# Fitting a minibinder to a helical face of a DUF1330 protein

A surface rich in alanine and proline gives a binder little to grip. Its nonpolar side chains are short, so a partner must approach closely, and any polar group covered on the way needs a replacement for the water it loses. This is the problem posed by a mostly helical site on a DUF1330 domain-containing protein from Comamonadaceae, where such residues lie among charged ones.

The target: MTAYAVGLLNDLKVGPDIVRYLEHIDASLTPYGGAFLVHGTRPQMKEGVFTGDCIIISFPTMKLAQDWYDSEDYAALIPLRAANAQSTIFLLEGVESGYRAASLLDKLKMT

The starting minibinder, 92 residues long: MRRRRSLPYPLYTFRLNDGSVARVPQVLSEDDDRYIVYFSIYVREDGELRPWRPFVEVAKEPLSEEEILEKLRKKTGRPSLTAKEVRVRERR

In silico complex, binder last:
């Protein structure tokens, strides 16, 4: 099952440390099959308030996403990002092929 | 000479006496001439590790094991924290 790493970054300050983070993050992802789906685009807000950046990275499995986040190579990069943005980072699983939103009604036990 | 500052030096990983786990990478900032120290903490609650609020410190030199423990004690409000196991990845 495909997994995702999502980053919500507020108050990002781009300087040499962020440049260094960007120069090394691809190499940290490669051993784990990580691939950017969303990076560097400004959210087009429809409802609510969010003024930061949203980053989405896909991984072939949740275990690979977890191993990436916990890797020593990525650990070395975290301070560069964390000191220069208010970060919210989480991992989540996707859905299987052919998933329909209505199937969520069974999980909610509400109709 | 030091040619690459792509890795934190040192990276500490702690297993603490209360069952908590802390990972503490340290990286020399190129924006200024100080180390950024990132504290990632997982606290054991009801037999499960849960993330606790991470925090950042800056320092002129990398923090030692004992300096890291002291900051953990102050930040978490747990003055009796001790390390049952410490792993460190150093520059080389």
């Amino acid at each position: 099952m495909t997994a995702y790493a999502v980053g919500l970054l507020n108050d990002l300050k781009v300087g040499p440390d962020i440049v260094r983070y960007l120069e090394h993050i691809d190499a940290s992802l490669t051993p784990y099959g990580g691939a950017f789906l969303v990076h560097g685009t400004r959210p087009q807000m429809k409802e609510g308030v969010f003024t930061g950046d949203c980053i989405i990275i896909s991984f072939p499995t949740m275990k690979l996403a977890q191993d990436w986040y916990d890797s020593e190579d990525y650990a070395a990069l975290i301070p560069l990002r964390a000191a220069n943005a208010q970060s919210t980072i989480f991992l989540l699983e996707g859905v299987e092929s052919g998933y329909r939103a209505a199937s969520l009604l069974d999980k909610l036990k509400m109709t | 000479m030091r040619r690459r500052r792509s890795l934190p030096y040192p990276l500490y990983t702690f297993r603490l006496n209360d069952g908590s786990v802390a990972r503490v990478p340290q990286v020399l900032s190129e924006d200024d001439d100080r180390y950024i120290v990132y504290f990632s903490i997982y606290v054991r609650e009801d037999g499960e590790l849960r993330p606790w609020r991470p925090f950042v410190e800056v320092a002129k030199e990398p923090l030692s094991e004992e300096e890291i423990l002291e900051k953990l004690r102050k930040k978490t409000g747990r003055p009796s924290l001790t390390a049952k196991e410490v792993r460190v990845r150093e520059r080389r």

All structures and binding outcomes here are computed predictions, not measurements. Each variant is made from the reference, the best design so far, and compared with it. Changes are always in the binder.

## 1. L28Y+D31R+I36H

The backbone of L28, in strand 2, hydrogen-bonds to target R20. Loop residue D31 lies against target P16 and D17, and I36, in strand 3, against target P79 and A83. Carrying these changes, the binder is predicted to bind far worse than the reference. No reliable complex emerges, so the cause is unclear.

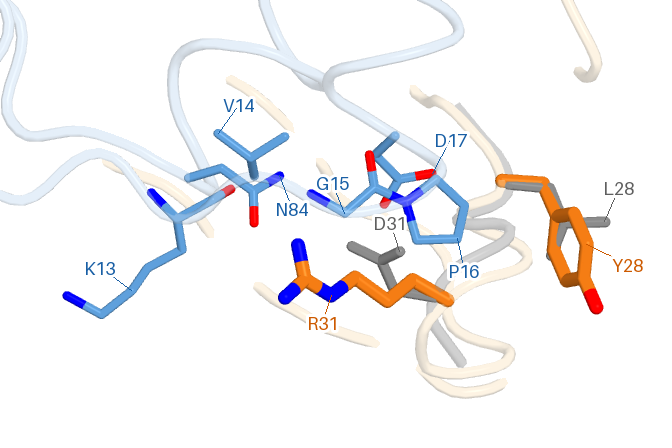
D31R and L28Y, laid onto the reference pose near target P16, D17 and N84, with old side chains gray, new ones orange and target residues blue. Only one of the repeated predictions is pictured each time, with dashes for its possible hydrogen bonds; a bond that most other predictions lack is treated as absent in the text.

## 2. R23H+E30W+R89K

R23 hydrogen-bonds to the backbone of target D70, while E30 and R89 form salt bridges with target R20 and E72, respectively. What follows from changing them is a large predicted impairment. The binder has no dependable placement, perhaps partly because tryptophan cannot replace glutamate's charge.

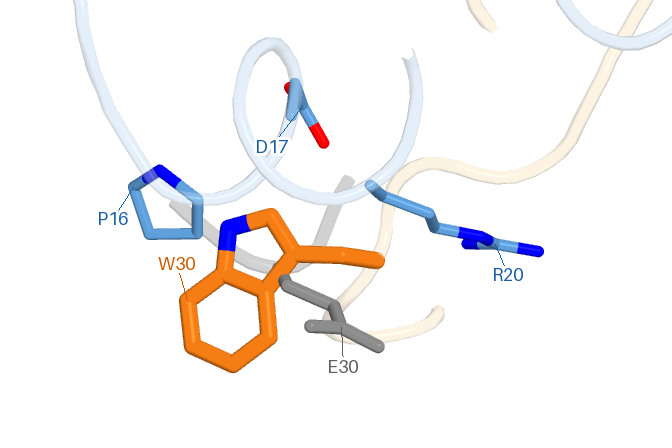
E30W beside target P16, D17 and R20.

## 3. E30L+I36L+F55Y

Loop residue E30 pairs with target R20, I36 covers target P79 and A83, and F55, in strand 5, has no steady partner. This variant is a much weaker binder in the prediction. Its position is uncertain, though removing the charge at 30 is again a plausible cost.

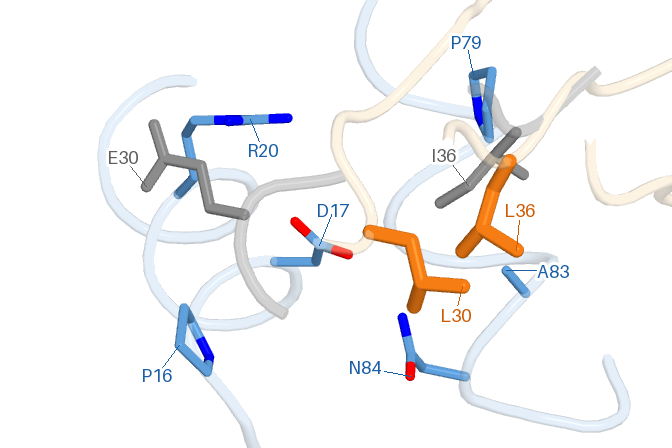
E30L and I36L on the reference pose, near target R20, P79 and A83.

## 4. A22L+V27T+R89K

In strand 2, A22 makes no lasting contact and V27 rests on target P79 and L80. R89, in strand 6, pairs with target E72. With these changes, the binder is predicted to bind better, and it becomes the reference.

T27 keeps valine's packing and adds a hydrogen bond to the backbone of target A76. K89 retains the salt bridge, and L22 finds no steady partner. Elsewhere, E30 gains contact with target P16, and D31 loses a hydrogen bond to the backbone of target D17. Threonine, which offers a hydroxyl on a valine-like shape, is a likely contributor, but this variant does not isolate it.

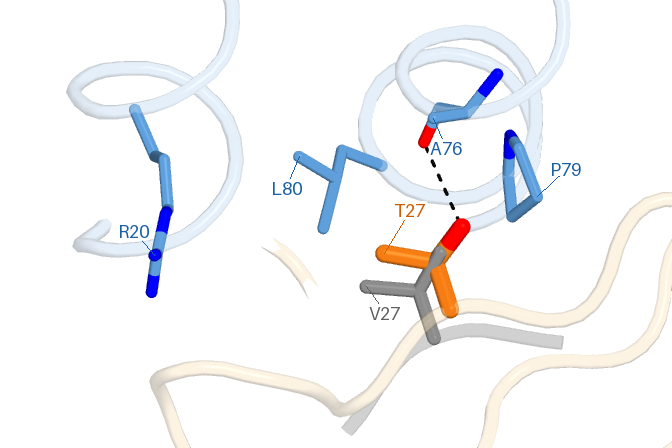
V27T among target A76, P79 and L80.

## 5. S6P+D31E+I36L

Loop residue S6 has no steady contact, D31 touches target P16 near the like charge of target D17, and I36 meets target P79 and A83. The predicted result is enhanced binding, and all three changes carry forward.

L36 now also reaches target L80, E31 lies against both target P16 and D17, and V56 gains target A83. Broader packing may explain the improvement, since the like charges remain close.

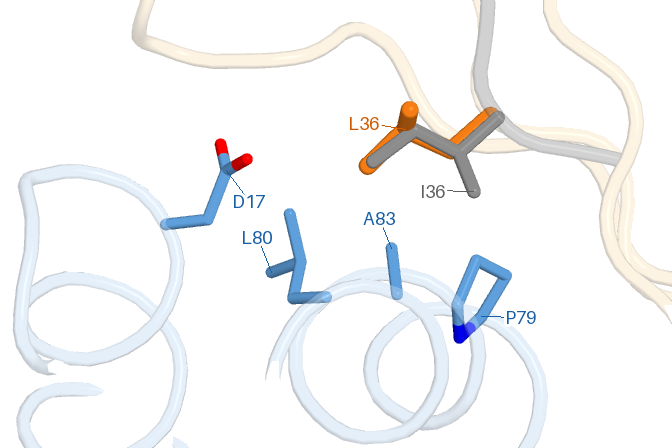
I36L against target P79, L80 and A83.

## 6. R92N

The terminal R92 has no regular target partner. The variant is predicted to be an equally effective binder and is not kept. Asparagine finds no partner either, which probably explains the indifference.

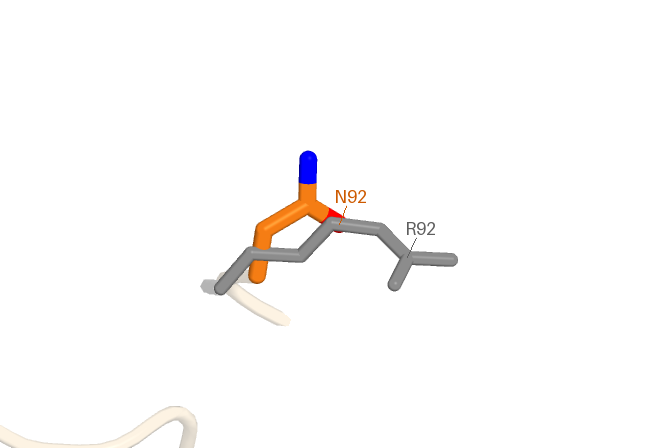
R92N, with no target residue close enough to draw.

## 7. Q26M+L28I+E31L

Q26 grazes target P79, L28 brushes target R20 and L80, and E31 rests on target P16 and D17. Carrying these changes, the binder is expected to bind far worse. No trustworthy arrangement is found. Removing the like charge beside target D17 brings no net benefit in this combination.

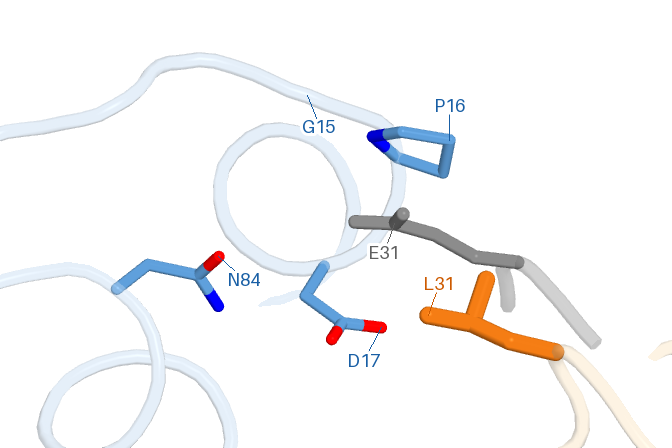
E31L near target G15, P16, D17 and N84.

## 8. T27S+E31A+R91K

T27 bonds to the backbone of target A76 and covers target P79 and L80. E31 meets target P16 and D17, and R91 forms a salt bridge with target D73. A severe loss of predicted binding follows. The complex is unresolved, but serine and alanine are both smaller than what they replace, so lost packing is a reasonable guess.

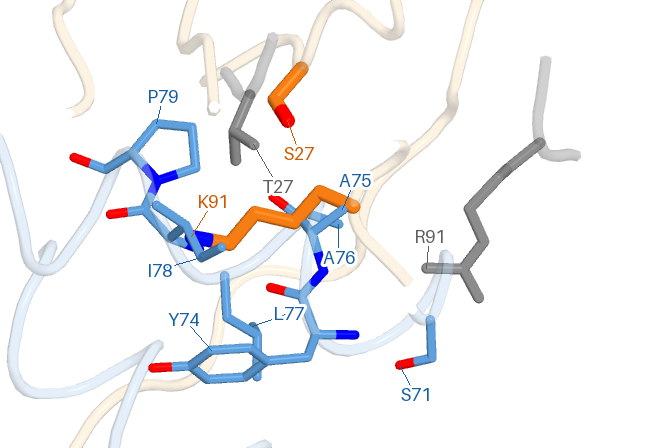
T27S and R91K on the reference pose, near target S71, A76 and P79.

## 9. T27W

T27 sits against target A76, P79 and L80. The tryptophan variant is modelled as a far weaker binder, without a reliable docking position. Its large ring probably cannot fit where the strand runs so close to the helix, and the hydroxyl is gone too.

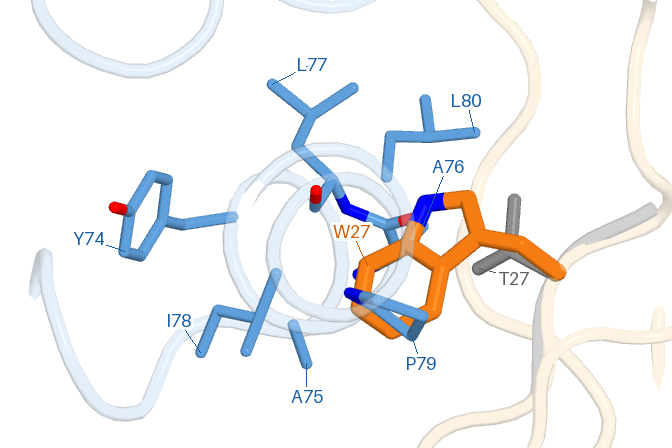
T27W on the reference pose, beside target A76, P79 and L80.

## 10. R23Q+E31F+L36A

R23 bonds to target D70, E31 touches target P16 and D17, and L36 covers target P79, L80 and A83. With these replacements, the binder is predicted to bind much worse. No clear complex forms in the model. Alanine would leave a gap at 36, although the other changes may also hurt.

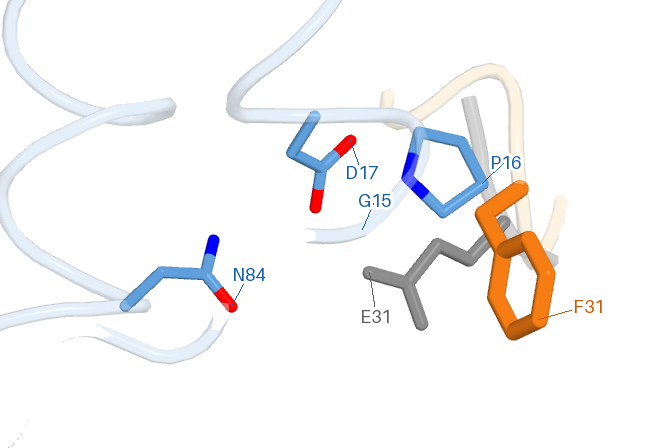
E31F on the reference pose, near target P16, D17 and N84.

## 11. R4K

R4 lies in a loop with no steady target contact. Changing it has no net effect on predicted binding, and the reference stands. K4 is similarly unengaged. The salt bridge from R91 to target D73 disappears, suggesting that it contributes little.

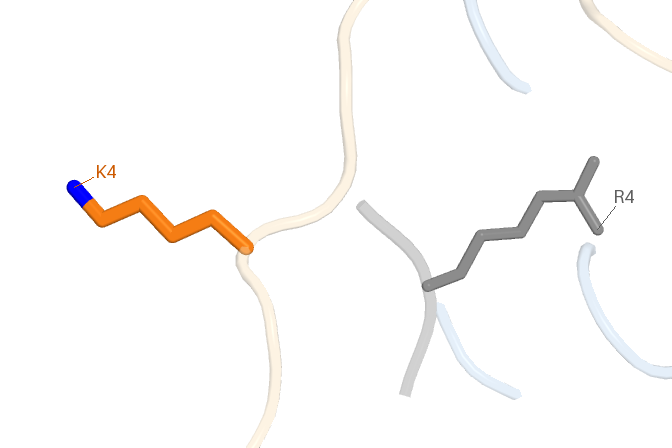
R4K, with the old binder laid onto the new pose and no target residue near enough to draw.

## 12. P25A+T27V+K89R

P25, in strand 2, rests on target A75 and P79, T27 bonds to target A76, and K89 pairs with target E72. This variant is computed to be a much weaker binder. A25 loses target A75, and V27 keeps its packing but loses the hydrogen bond. R89 preserves the salt bridge, and L11 gains contact with target E72, so suspicion falls on strand 2.

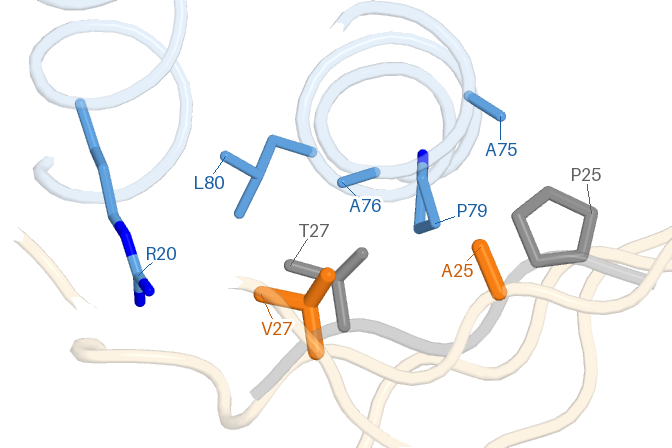
T27V and P25A opposite target A75, A76, P79 and L80.

## 13. P25A+T27V+V58S

P25 and T27 together contact target A75, A76, P79 and L80, while V58, in strand 5, has no steady partner. Carrying these changes, the binder is predicted to bind far worse. Its placement is uncertain, but the pair of changes shared with variant 12 is the simplest explanation.

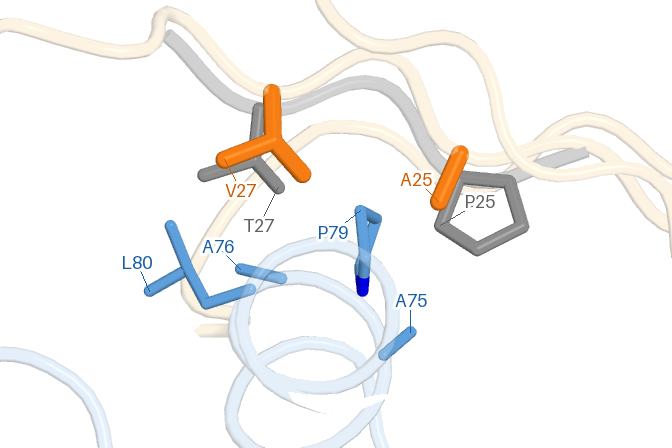
T27V and P25A on the reference pose, with target A75, A76, P79 and L80.

## 14. L36D

L36 lies on the nonpolar patch of target P79, L80 and A83. What follows from this change is a large computed impairment, with no credible bound structure. Aspartate would probably have to shed water there with nothing to compensate its charge.

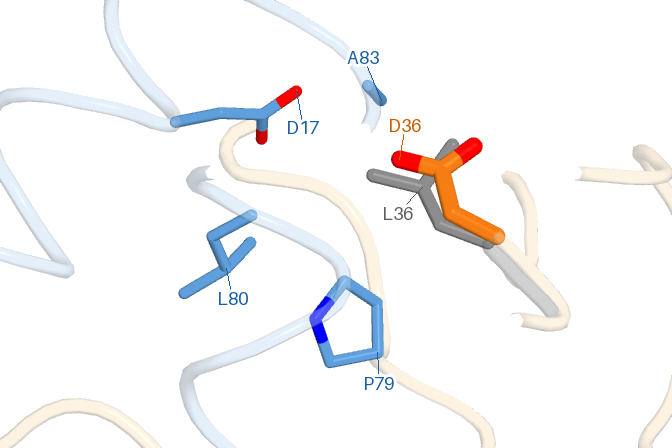
L36D on the reference pose, near target D17, P79, L80 and A83.

## 15. T27V

T27 combines packing on target P79 and L80 with its bond to the backbone of target A76. The valine variant is a far weaker binder in the prediction.

V27 keeps the packing but cannot make the bond. R4 and L7 gain contacts with target H24 and R20, respectively, while R23 loses packing on target D70, E30 loses target P16, and R91 loses its salt bridge. Because only a hydroxyl is exchanged for a methyl, this is the clearest evidence that the hydrogen bond matters.

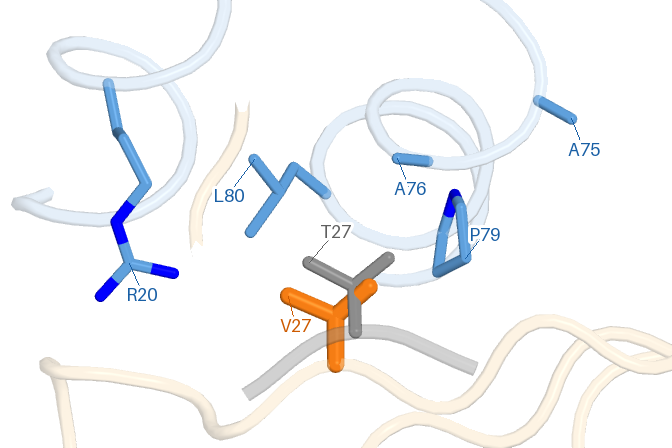
T27V beside target A76, P79 and L80.

## 16. R4D+Y9F+R91K

Neither R4 nor Y9, in strand 1, has a steady contact, while R91 pairs with target D73. So changed, the binder is expected to bind like the reference, which stays. The D4 backbone bonds to target H24, F9 remains unengaged, and K91 keeps the salt bridge while touching target E72 and D73. Extra contacts need not improve a design.

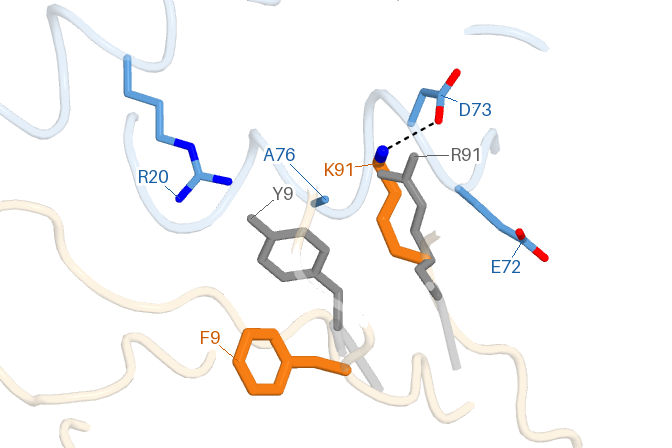
R91K and Y9F with target R20, E72, D73 and A76.

## 17. L28F

L28 only skims target R20 and L80. Changing it sharply impairs predicted binding and leaves no reliable complex. Such light contacts do not explain the loss.

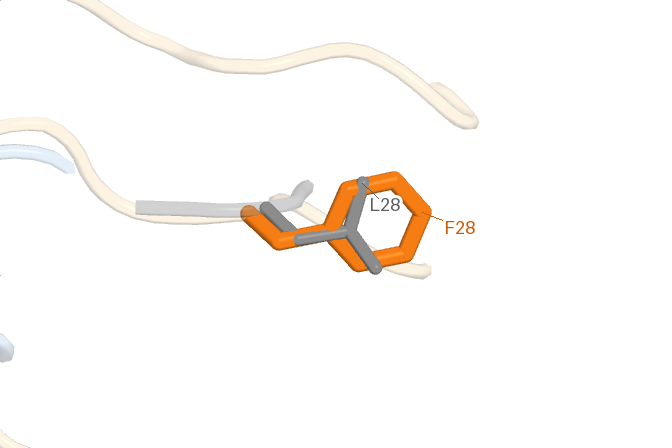
L28F on the reference pose, with no target residue close enough to draw.

## 18. S29R+E31H+Y38K

S29 hydrogen-bonds to target D17, E31 touches target P16 and D17, and Y38, in strand 3, covers target I78, P79 and A82. The variant is predicted to be a much weaker binder. Its geometry is unsettled, but losing serine's bond or putting a charge on nonpolar surface could each contribute.

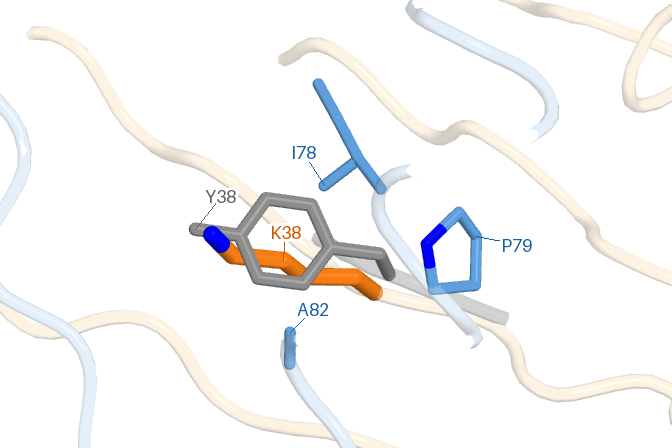
Y38K on the reference pose, beside target I78, P79 and A82.

## 19. P10V

P10, in strand 1, makes no steady target contact. Carrying P10V, the binder is predicted to bind far better and becomes the reference.

V10 has no steady contact either, but nearby L7 now settles against target R20 and A76. Proline restricts the backbone and lacks an amide hydrogen, whereas valine suits a strand. The change may therefore let the neighbouring segment lie better against the target.

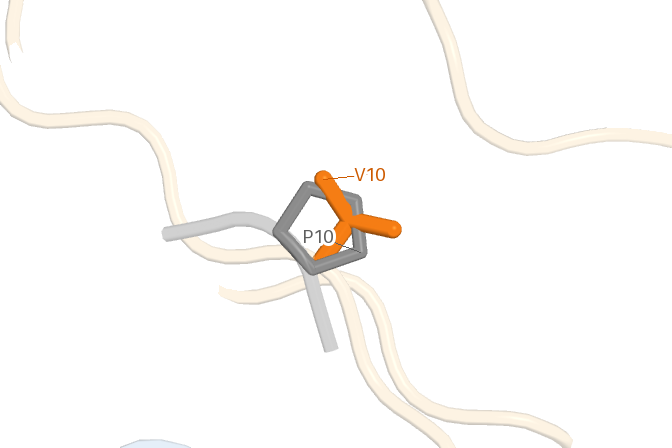
P10V, with no target residue within drawing distance.

## What the target wants from a binder

The best design is variant 19, which carries S6P+P10V+A22L+V27T+D31E+I36L+R89K. It is predicted to bind far better than the start, with a confidently modelled interface.

Its sequence: MRRRRPLPYVLYTFRLNDGSVLRVPQTLSEEDDRYLVYFSIYVREDGELRPWRPFVEVAKEPLSEEEILEKLRKKTGRPSLTAKEVRVKERR

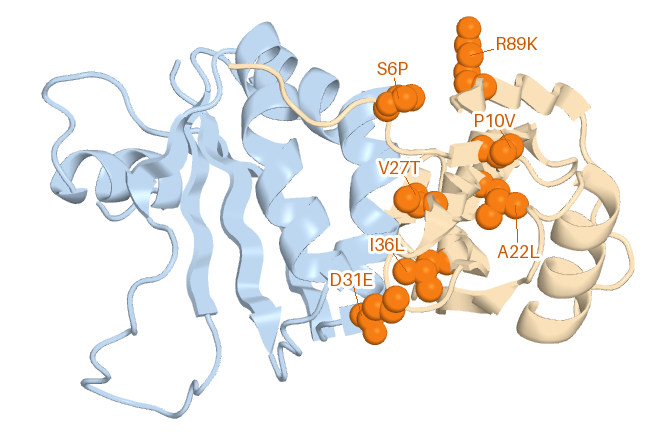
The final complex, with the target pale blue, the binder pale orange and side chains that differ from the start as orange spheres.

The predictions favor close nonpolar packing around target P79, supplied by binder P25, T27, L36 and Y38, with V56 on target A82 and A83. Position 27 is best served by threonine, which both packs and bonds to the backbone of target A76. Position 36 suits an aliphatic side chain such as leucine.

Around this core, the favored design keeps polar partners: R23 for the backbone of target D70, S29 for target D17, and acidic E30 for target R20. These are changed only in combinations, so their individual worth is uncertain. Valine is favored over proline at binder position 10, and in that design L7 covers target R20, A76, L77 and L80, with Y9 and L11 also touching the target.

The changes tried at binder positions 4, 91 and 92 make little predicted difference. The ones to avoid are valine or tryptophan at 27, phenylalanine at 28 and aspartate at 36.